The target was the FlgN protein from Peptococcaceae, or possibly one domain of it, with the sequence MHEKVQPLEANLRRQLGIYQDLLAMAGEKQEALVANDLKNLERIVAGEEQLILQAAQLEQERLELAGEAAQQMQLPVEELTLGKLGENYVQFNSIQEELETVIAAIRQKQSSNQKLIEQAMKVIDFSLSLMTQYDETTYTRLLQRAESPGPGFRGSNRVHIIDKSV

The starting binder was an 87-residue minibinder with the sequence MSREERVEELMEEFEEFFERVMRGIKELKERYGDSPEVREVIRAALVALKGDAGIFLLQIPREVRDDPDIEERLAEFFEELERRLEE

Structure prediction before any mutation:
Amino acid sequence: MHEKVQPLEANLRRQLGIYQDLLAMAGEKQEALVANDLKNLERIVAGEEQLILQAAQLEQERLELAGEAAQQMQLPVEELTLGKLGENYVQFNSIQEELETVIAAIRQKQSSNQKLIEQAMKVIDFSLSLMTQYDETTYTRLLQRAESPGPGFRGSNRVHIIDKSV
Amino acid sequence: MSREERVEELMEEFEEFFERVMRGIKELKERYGDSPEVREVIRAALVALKGDAGIFLLQIPREVRDDPDIEERLAEFFEELERRLEE
């Protein structure tokens, strides 16, 4: 019984490791977006793609391992899902909790990074509007109005403006 | 909420983000042309979007991905993204 589910545990722990690496890369991606580092961003995303392919391959292998275990144990393969395994083997409950935690963390980083992408485009739009503006009087009026914006508009994009205006 | 409904919410959220990025790209190109700053930020946005799309794909259960509607929407999205990255 334990010997027949050990390959499933090993596979799921490898998948967990891939997801943990994806979370680390989501943090690196955030830093690259803040730094406006396109070359590093491209490297990070290429690495993400490789990890995603590995996760998909591991999931396919898991399905095959579950089918083999089900045949040997004379059980329906539905009894070898992660949730059902956790009813009989406590280690799968721990793996499930760790997977849920890391996936939730990835989603949160992804949401933050999406906002950084949109903000980066707005910062470039604003910077270029100032550079292409022909009328200095209009530029001065826009700056006066911008000085009264609401609180909390001091995201990472202000750092990018400062860095580019040297 | 059913699994299919949760996946549809994820699809809609991602499609809305994709549309916002594409609209931003279009506006930057219309206003400023292909200046180096515009090209660089557009490339960064598309590269980051490609990474997000891959991670989003992992969130869709395999059983749901076999749905022809879901499969077609995903294929169209990745084709458009790859086309833009080749520009």

The site was a largely helical surface of FlgN. The binder's first helix lay along target residues Gln114 to Ser129, where hydrophobic Ile117, Met121 and Leu128 were interspersed with acidic Glu118 and Asp125. Its second helix ran from the target's Leu38 and Leu41, past a polar patch formed by Lys29, Gln110 and Gln114, to Tyr19. All structures, and all judgments of whether binding rose, fell or held, came from computation rather than measurement. Each design was made from the best so far, called the incumbent, and mutations always refer to the binder.

The first design combined Leu28 to Ser, Phe56 to Pro and Arg62 to Met. Leu28 had packed against the target's Met121 and Asp125, Phe56 had grazed Gln110, and Arg62 had hydrogen-bonded to Gln60. This variant was predicted to lose much affinity and was discarded. The binder shifted on the target, Ser28 only brushed Asp125, Pro56 still grazed Gln110, and Met62 met the target's own Arg62. Lost hydrophobic packing and a proline within a helix were both plausible causes.

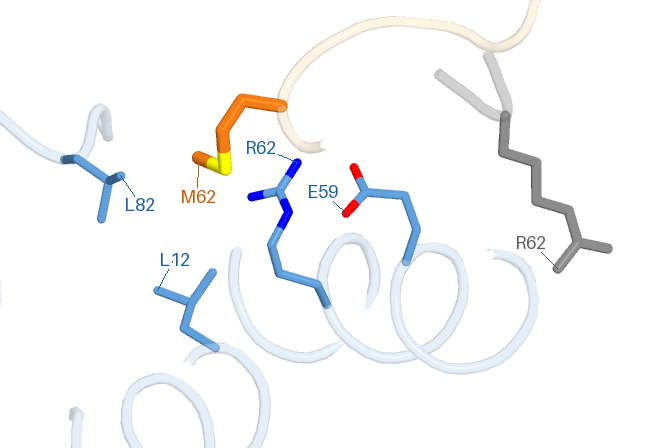
Arg62 to Met near target Glu59 and Arg62, with the old binder laid onto the new pose, the old side chain in gray, the new in orange and target residues in blue. Throughout, dashed lines are the polar contacts of just the one model drawn; the text counts only contacts that most of the models share.

Ile55, which rested on the target's Gln110, was next mutated to Val. Here the mutation kept predicted binding steady, and the incumbent stood. Val55 packed against the target's Gln110 and Ile52, suggesting that the extra carbon of isoleucine was dispensable.

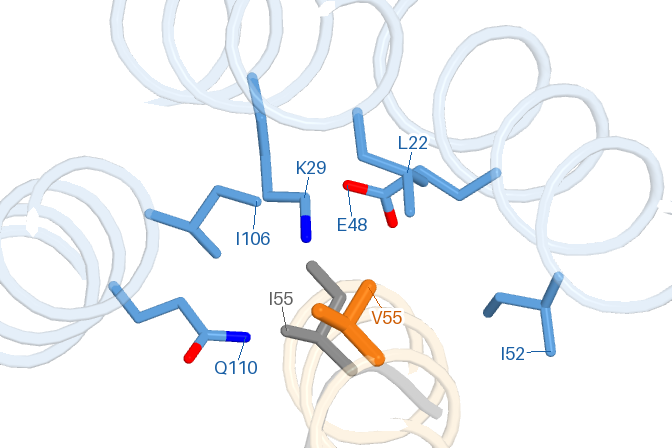
Ile55 to Val among target Leu22, Glu48, Ile52 and Gln110.

Asp52 to Tyr replaced a residue that formed a salt bridge with the target's Lys29, hydrogen-bonded to Gln114, and held Gln110 through packing and a backbone hydrogen bond. The modelled result was no real change in binding, and Asp52 stayed. Tyr52 kept the backbone bond and packed on Gln110 and Gln114. The salt bridge thus appeared replaceable, perhaps because the ring's packing compensated.

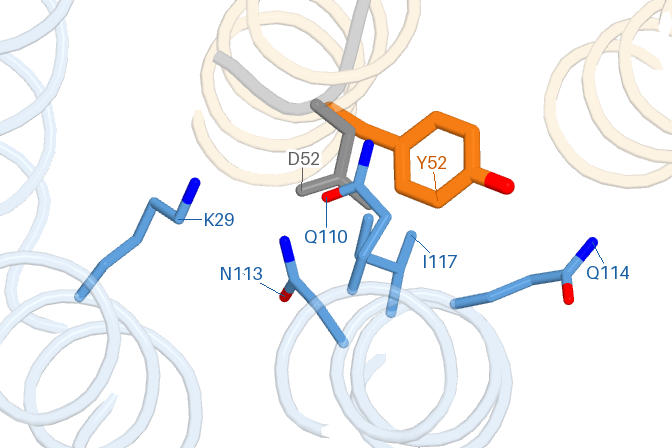
Asp52 to Tyr beside target Lys29, Gln110 and Gln114.

Ile55 to Tyr put an aromatic ring in place of the aliphatic contact with the target's Gln110. Predicted binding went down, and the mutation was dropped. Tyr55 packed against the target's Leu22, Glu48, Ile106 and Gln110 and hydrogen-bonded to Glu48 and the Leu22 backbone, while the binder's Asp52 lost its bridge to Lys29. The added contacts did not explain the loss, although the ring may have crowded the site.

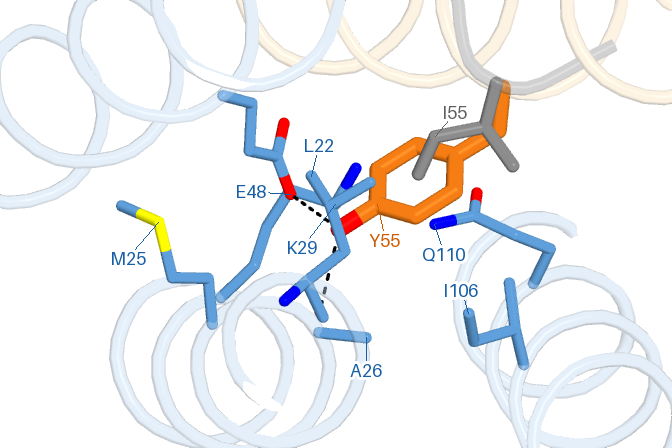
Ile55 to Tyr among target Leu22, Lys29, Glu48, Ile106 and Gln110.

Asp52 to Gln placed a neutral amide where the carboxylate had engaged the target's Lys29, Gln110 and Gln114. The result was a predicted gain in binding, and this design became the incumbent. Gln52 hydrogen-bonded to Lys29 and to both the side chain and backbone of Gln110, kept its own backbone bond, and packed on Gln110, Gln114 and Ile117. The binder's Phe14 also reached Gln114. A longer side chain able both to donate and to accept hydrogen bonds probably suited this amide-rich patch.

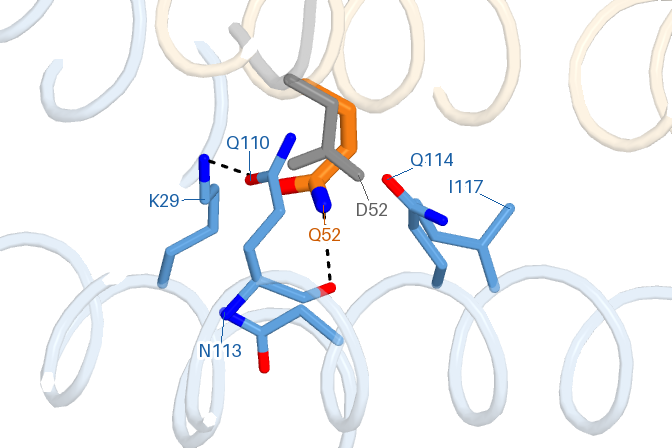
Asp52 to Gln beside target Lys29, Gln110, Gln114 and Ile117.

Gln52, with its bonds to the target's Lys29 and Gln110, was then mutated to Arg. The computed verdict was much weaker binding, so Gln52 remained. Arg52 packed on Gln110 and Gln114 and hydrogen-bonded to the latter, but the bonds to Lys29 and Gln110 were gone. Arginine's side chain cannot accept a hydrogen bond from lysine, and its positive charge was probably unwelcome near Lys29.

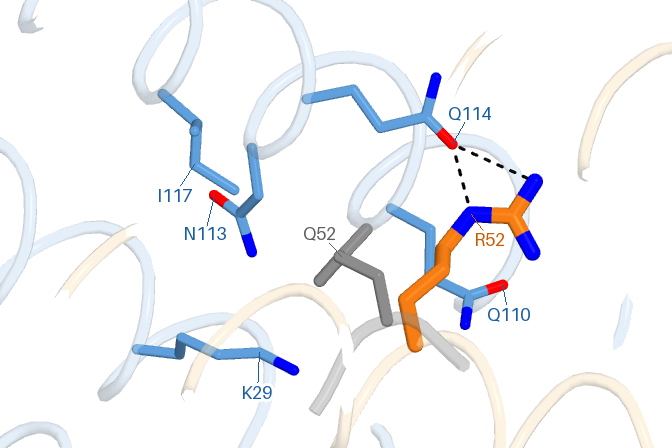
Gln52 to Arg beside target Lys29, Gln110 and Gln114.

Leu10 to Ile, Glu40 to Met and Gly54 to Pro followed together. Leu10 had no stable target contact, Glu40 lay against the target's Leu38, and Gly54 grazed Ile52. The variant lost a great deal of predicted affinity and was set aside. Ile10 brushed Arg107, Met40 kept the Leu38 contact and Pro54 packed on Ile52, but the binder's Gln52 lost a hydrogen bond to Gln110. Proline may have distorted the helix near Gln52, though its effect was not isolated.

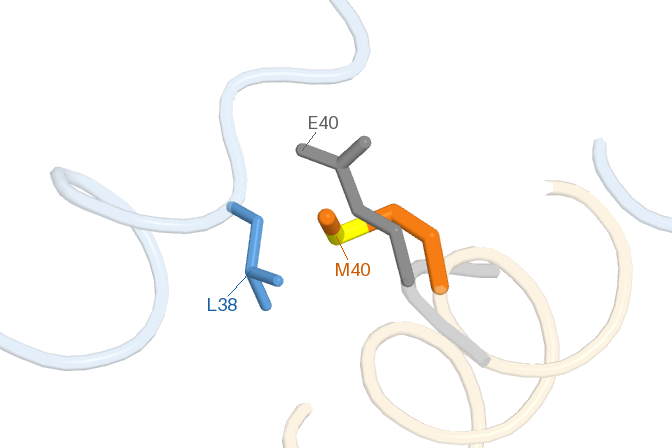
Glu40 to Met beside target Leu38.

The next design carried Glu40 to Arg, Ala44 to Phe and Ala45 to Leu. Glu40 packed on the target's Leu38, while Ala44 scarcely reached Leu38 and Leu41, and Ala45 scarcely reached Met121. Here the mutations raised predicted binding, and all three entered the incumbent. Arg40 kept Leu38 and hydrogen-bonded to the backbone of the target's Asn36. Phe44 spread across Leu33, Asn36, Asp37, Leu38 and Leu41, and Leu45 packed on Met121 and Ile124. The larger side chains probably filled hydrophobic space that the alanines had left open, but the credit belonged to the set.

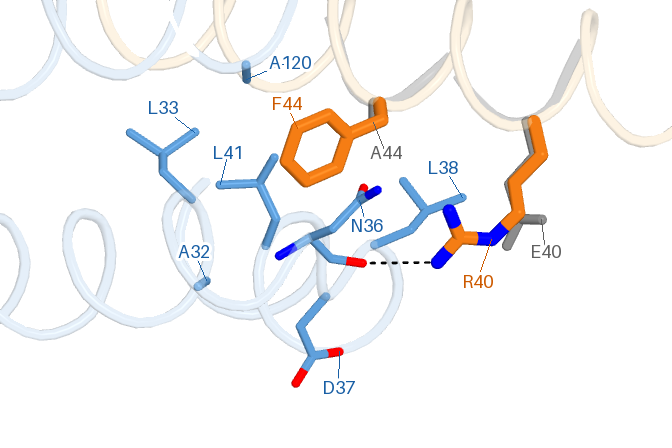
Ala44 to Phe and Glu40 to Arg near target Leu33, Asn36, Asp37, Leu38 and Leu41.

Arg43 to Lys, Phe44 to Trp and Leu58 to Phe were then combined. Arg43 had packed on the target's Leu38 and paired with Glu42, Phe44 had covered the patch from Leu33 to Leu41, and Leu58 had rested on Tyr19. The modelled result was a loss of binding, and none was kept. Lys43 retained only the salt bridge, Trp44 gained Ala120 and a hydrogen bond to Asn36 but left Asp37, and Phe58 added Leu22. The binder's Arg40 lost its bond to Asn36. Either larger ring may have fitted poorly, or the packing of Arg43 may have been missed.

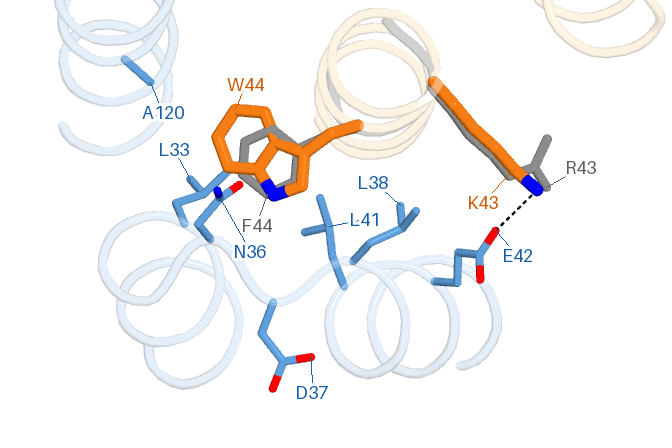
Phe44 to Trp and Arg43 to Lys near target Asn36, Leu38, Glu42 and Ala120.

Arg31 to Lys, Ile55 to Val and Leu58 to Thr altered, respectively, a salt bridge to the target's Asp125, packing on Glu48 and Gln110, and packing on Tyr19. Predicted binding stayed put, as did the incumbent. Lys31 preserved the bridge, Val55 kept Gln110, and Thr58 touched Tyr19 and Ile52. Smaller residues apparently sufficed while the charge pair and most of the packing survived.

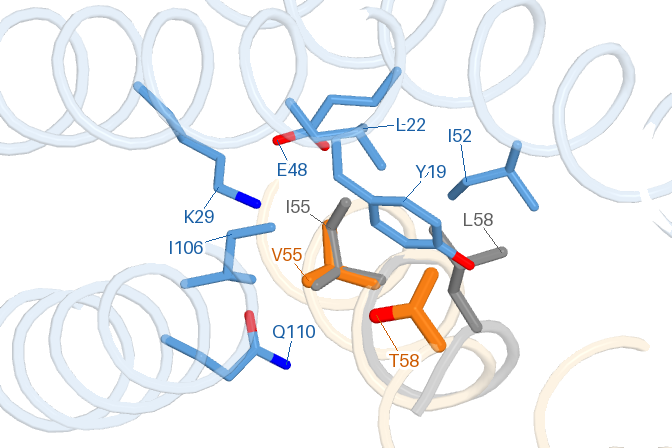
Ile55 to Val and Leu58 to Thr near target Tyr19, Glu48, Ile52 and Gln110.

Tyr32 to Met, Val41 to Asn and Phe44 to Leu came next. Tyr32 had hydrogen-bonded to the target's Asp125 and packed along that helix as far as Thr132, Val41 had touched Ile124, and Phe44 had covered the patch around Leu38. The computed result was parity with the incumbent, which was retained. Met32 lost the hydrogen bonds but packed on Leu128 and Ser129, Asn41 kept Ile124 and bonded to Asn36, and Leu44 held Asn36, Leu38 and Leu41. Hydrophobic coverage at position 44 may therefore have mattered more than aromaticity.

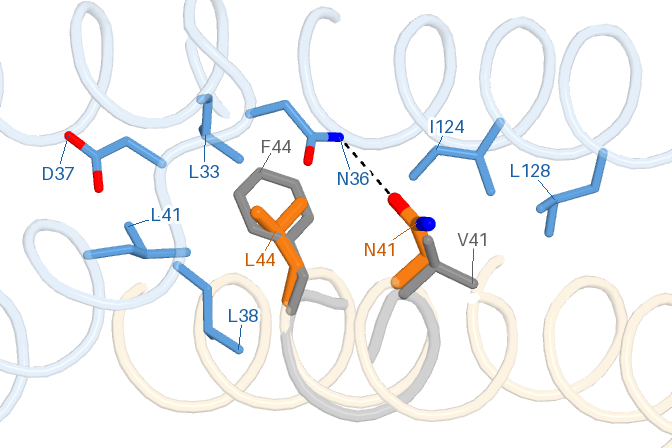
Phe44 to Leu and Val41 to Asn near target Asn36, Leu38, Leu41 and Ile124.

Ile55 to Val returned alongside Arg62 to Gln and Arg84 to Glu. Ile55 had touched the target's Glu48 and Gln110, Arg62 now lay on Leu63, and Arg84 had no lasting target contact. The verdict on predicted binding was steady, and the incumbent stood. Val55 kept Gln110, Gln62 moved to Glu59, and Glu84 remained off the interface. Neither arginine's charge seemed essential.

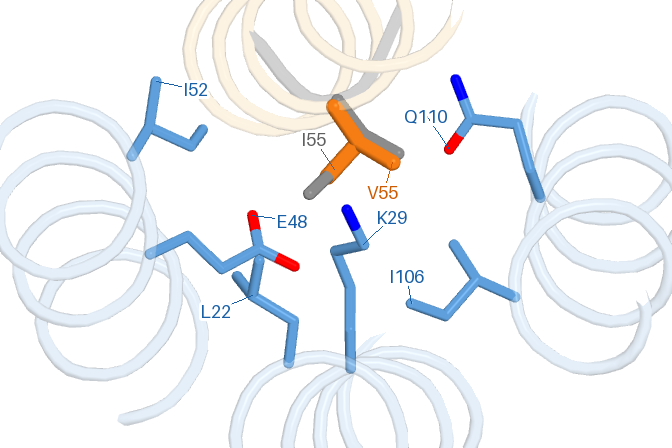
Ile55 to Val near target Glu48, Ile52 and Gln110.

Another design joined Val21 to Ile, Phe44 to Glu and Ile55 to Leu. Val21 had packed on the target's Ile117 and Met121, Phe44 on the patch around Leu38, and Ile55 on Glu48 and Gln110. The variant was predicted to lose affinity and was not pursued. Ile21 added Glu118, Leu55 only skimmed its target neighbours, and Glu44 retained Leu38 alone. The binder's Arg40 and Arg43 also let go of Leu38. A carboxylate among leucines was a likely liability, though the other mutations may have contributed.

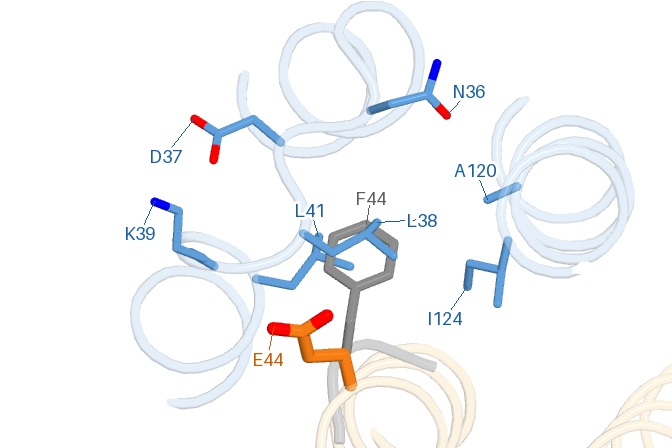
Phe44 to Glu near target Asn36, Asp37, Leu38 and Leu41.

Leu28 to Ile, Phe56 to Leu and Arg62 to Glu changed residues that had, respectively, packed on the target's Ile124 and Asp125, grazed Gln110, and packed on Leu63. Here modelled binding held level, and the incumbent was unchanged. All three new residues touched the target only lightly, Ile28 at Ile124 and Leu128, Leu56 at Gln110, and Glu62 at Glu59 and Gln60. Close packing at these positions appeared to be optional.

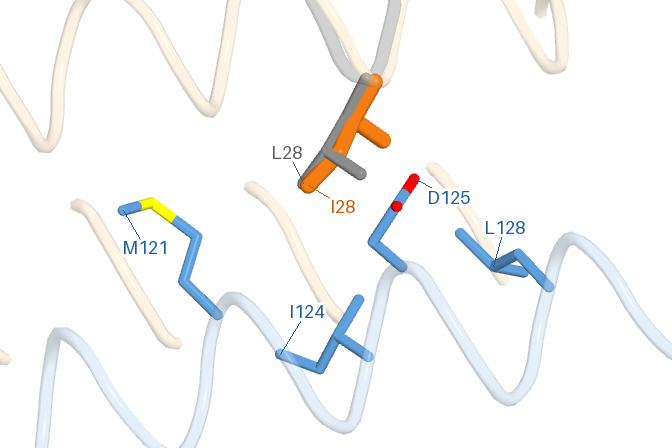
Leu28 to Ile near target Met121, Ile124, Asp125 and Leu128.

Val21, seated on the target's Ile117 and Met121, was mutated alone to Trp. The predicted result was weaker binding, and valine stayed. Trp21 kept both contacts and added Glu118, but the binder's Phe14, Phe17 and Leu28 lost their packing on Gln114, Ile117 and Ile124, respectively. The bulky indole probably propped the first helix away from the target.

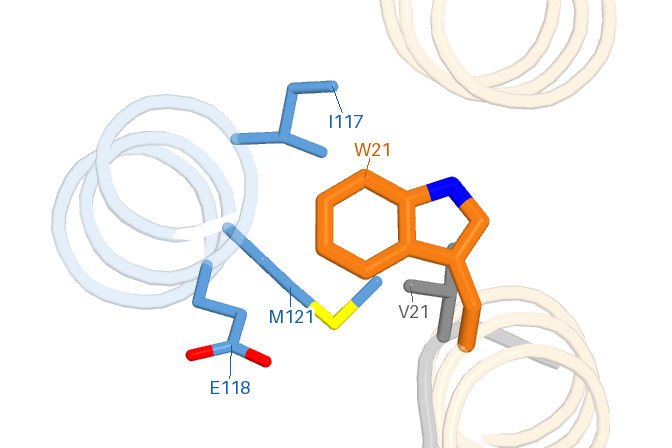
Val21 to Trp against target Ile117, Glu118 and Met121.

Gln59 to Leu replaced a residue that by then only brushed the target's Ile106, Arg107 and Gln110. Computed binding stayed where it was, and the mutation was not adopted. Leu59 packed on Ile106 and Arg107 and made a backbone hydrogen bond to Arg107. Why these closer contacts brought no predicted benefit was unclear.

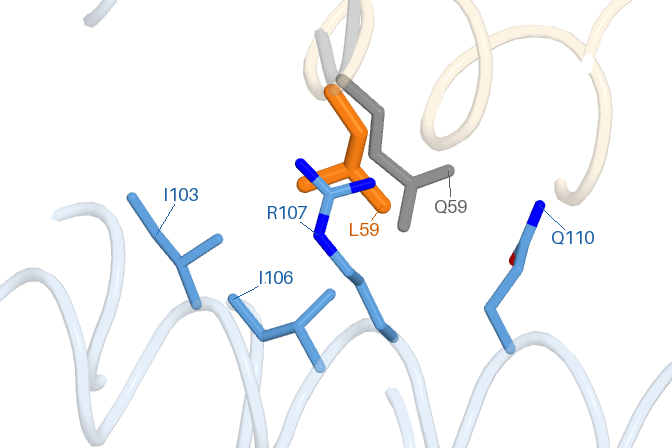
Gln59 to Leu near target Ile106, Arg107 and Gln110.

Phe44 to Asn, Lys50 to Phe and Leu58 to Tyr were made together. Phe44 had covered the target's Leu33 to Leu41 patch, Lys50 had packed on Val45 and paired with Glu49, and Leu58 had touched Tyr19. The result was a large predicted loss relative to the incumbent, and the design was rejected. Asn44 kept only Leu38 and a hydrogen bond to Asn36, and Phe50 lay on Glu49 without a salt bridge. Tyr58 bonded to Tyr19 and packed on it, Ile52 and Ala55. Losing hydrophobic coverage and a charge pair together probably outweighed these additions.

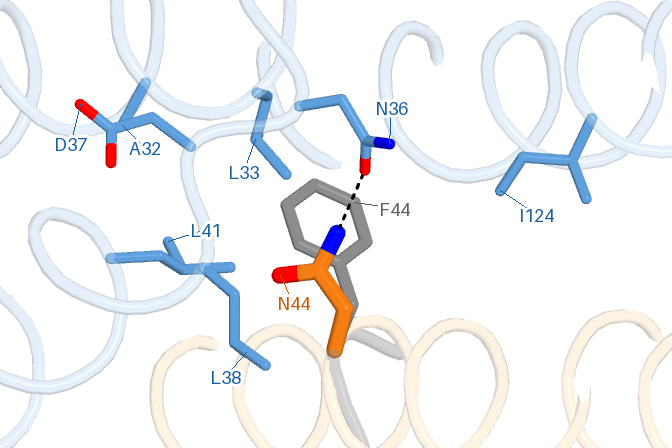
Phe44 to Asn near target Leu33, Asn36, Leu38 and Leu41.

The best design overall therefore carried Asp52 to Gln, Glu40 to Arg, Ala44 to Phe and Ala45 to Leu. It had a confidently modelled interface and was predicted to bind far better than the starting binder. Its sequence was MSREERVEELMEEFEEFFERVMRGIKELKERYGDSPEVRRVIRFLLVALKGQAGIFLLQIPREVRDDPDIEERLAEFFEELERRLEE

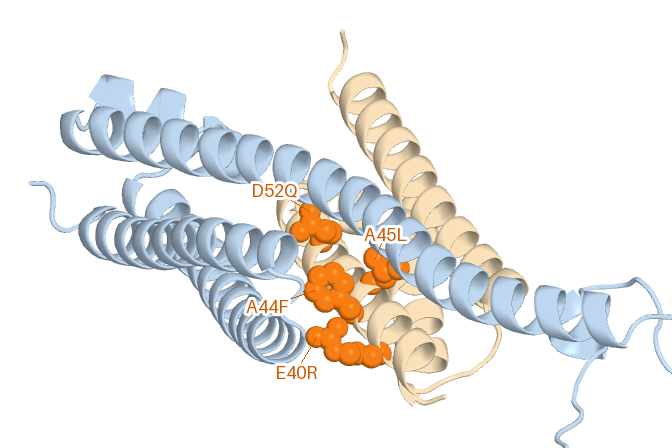
The final complex, with the target in pale blue, the binder in pale orange and the side chains that differ from the start as orange spheres.

The predictions favored a binder with glutamine at position 52, hydrogen-bonding to the target's Lys29 and Gln110. They also favored, as a set, Arg40 reaching the Asn36 backbone, Phe44 covering Leu33, Leu38 and Leu41, and Leu45 against Met121 and Ile124, although leucine served at 44 in one combination. Compact aliphatic residues suited position 21, on Ile117 and Met121, and position 55, on Gln110. The binder's Phe17 packed against Gln114, Ile117 and Glu118, its Val47 against Leu41 and Val45, and its basic residues at 20, 31, 43 and 50 paired with Glu118, Asp125, Glu42 and Glu49, but none of these was tested alone. Positions 28, 32, 41, 59 and 62 allowed some variation.

The clearest substitutions to avoid were arginine at 52, tryptophan at 21 and tyrosine at 55, each predicted to weaken binding by itself. Prolines in the second helix, aromatic residues at 50 or 58, and tryptophan, glutamate or asparagine at 44 appeared only in unfavorable combinations and so were suspect on weaker evidence. Across this surface, the predictions favored side chains matched in size and polarity to their target neighbours over those that merely touched more of them.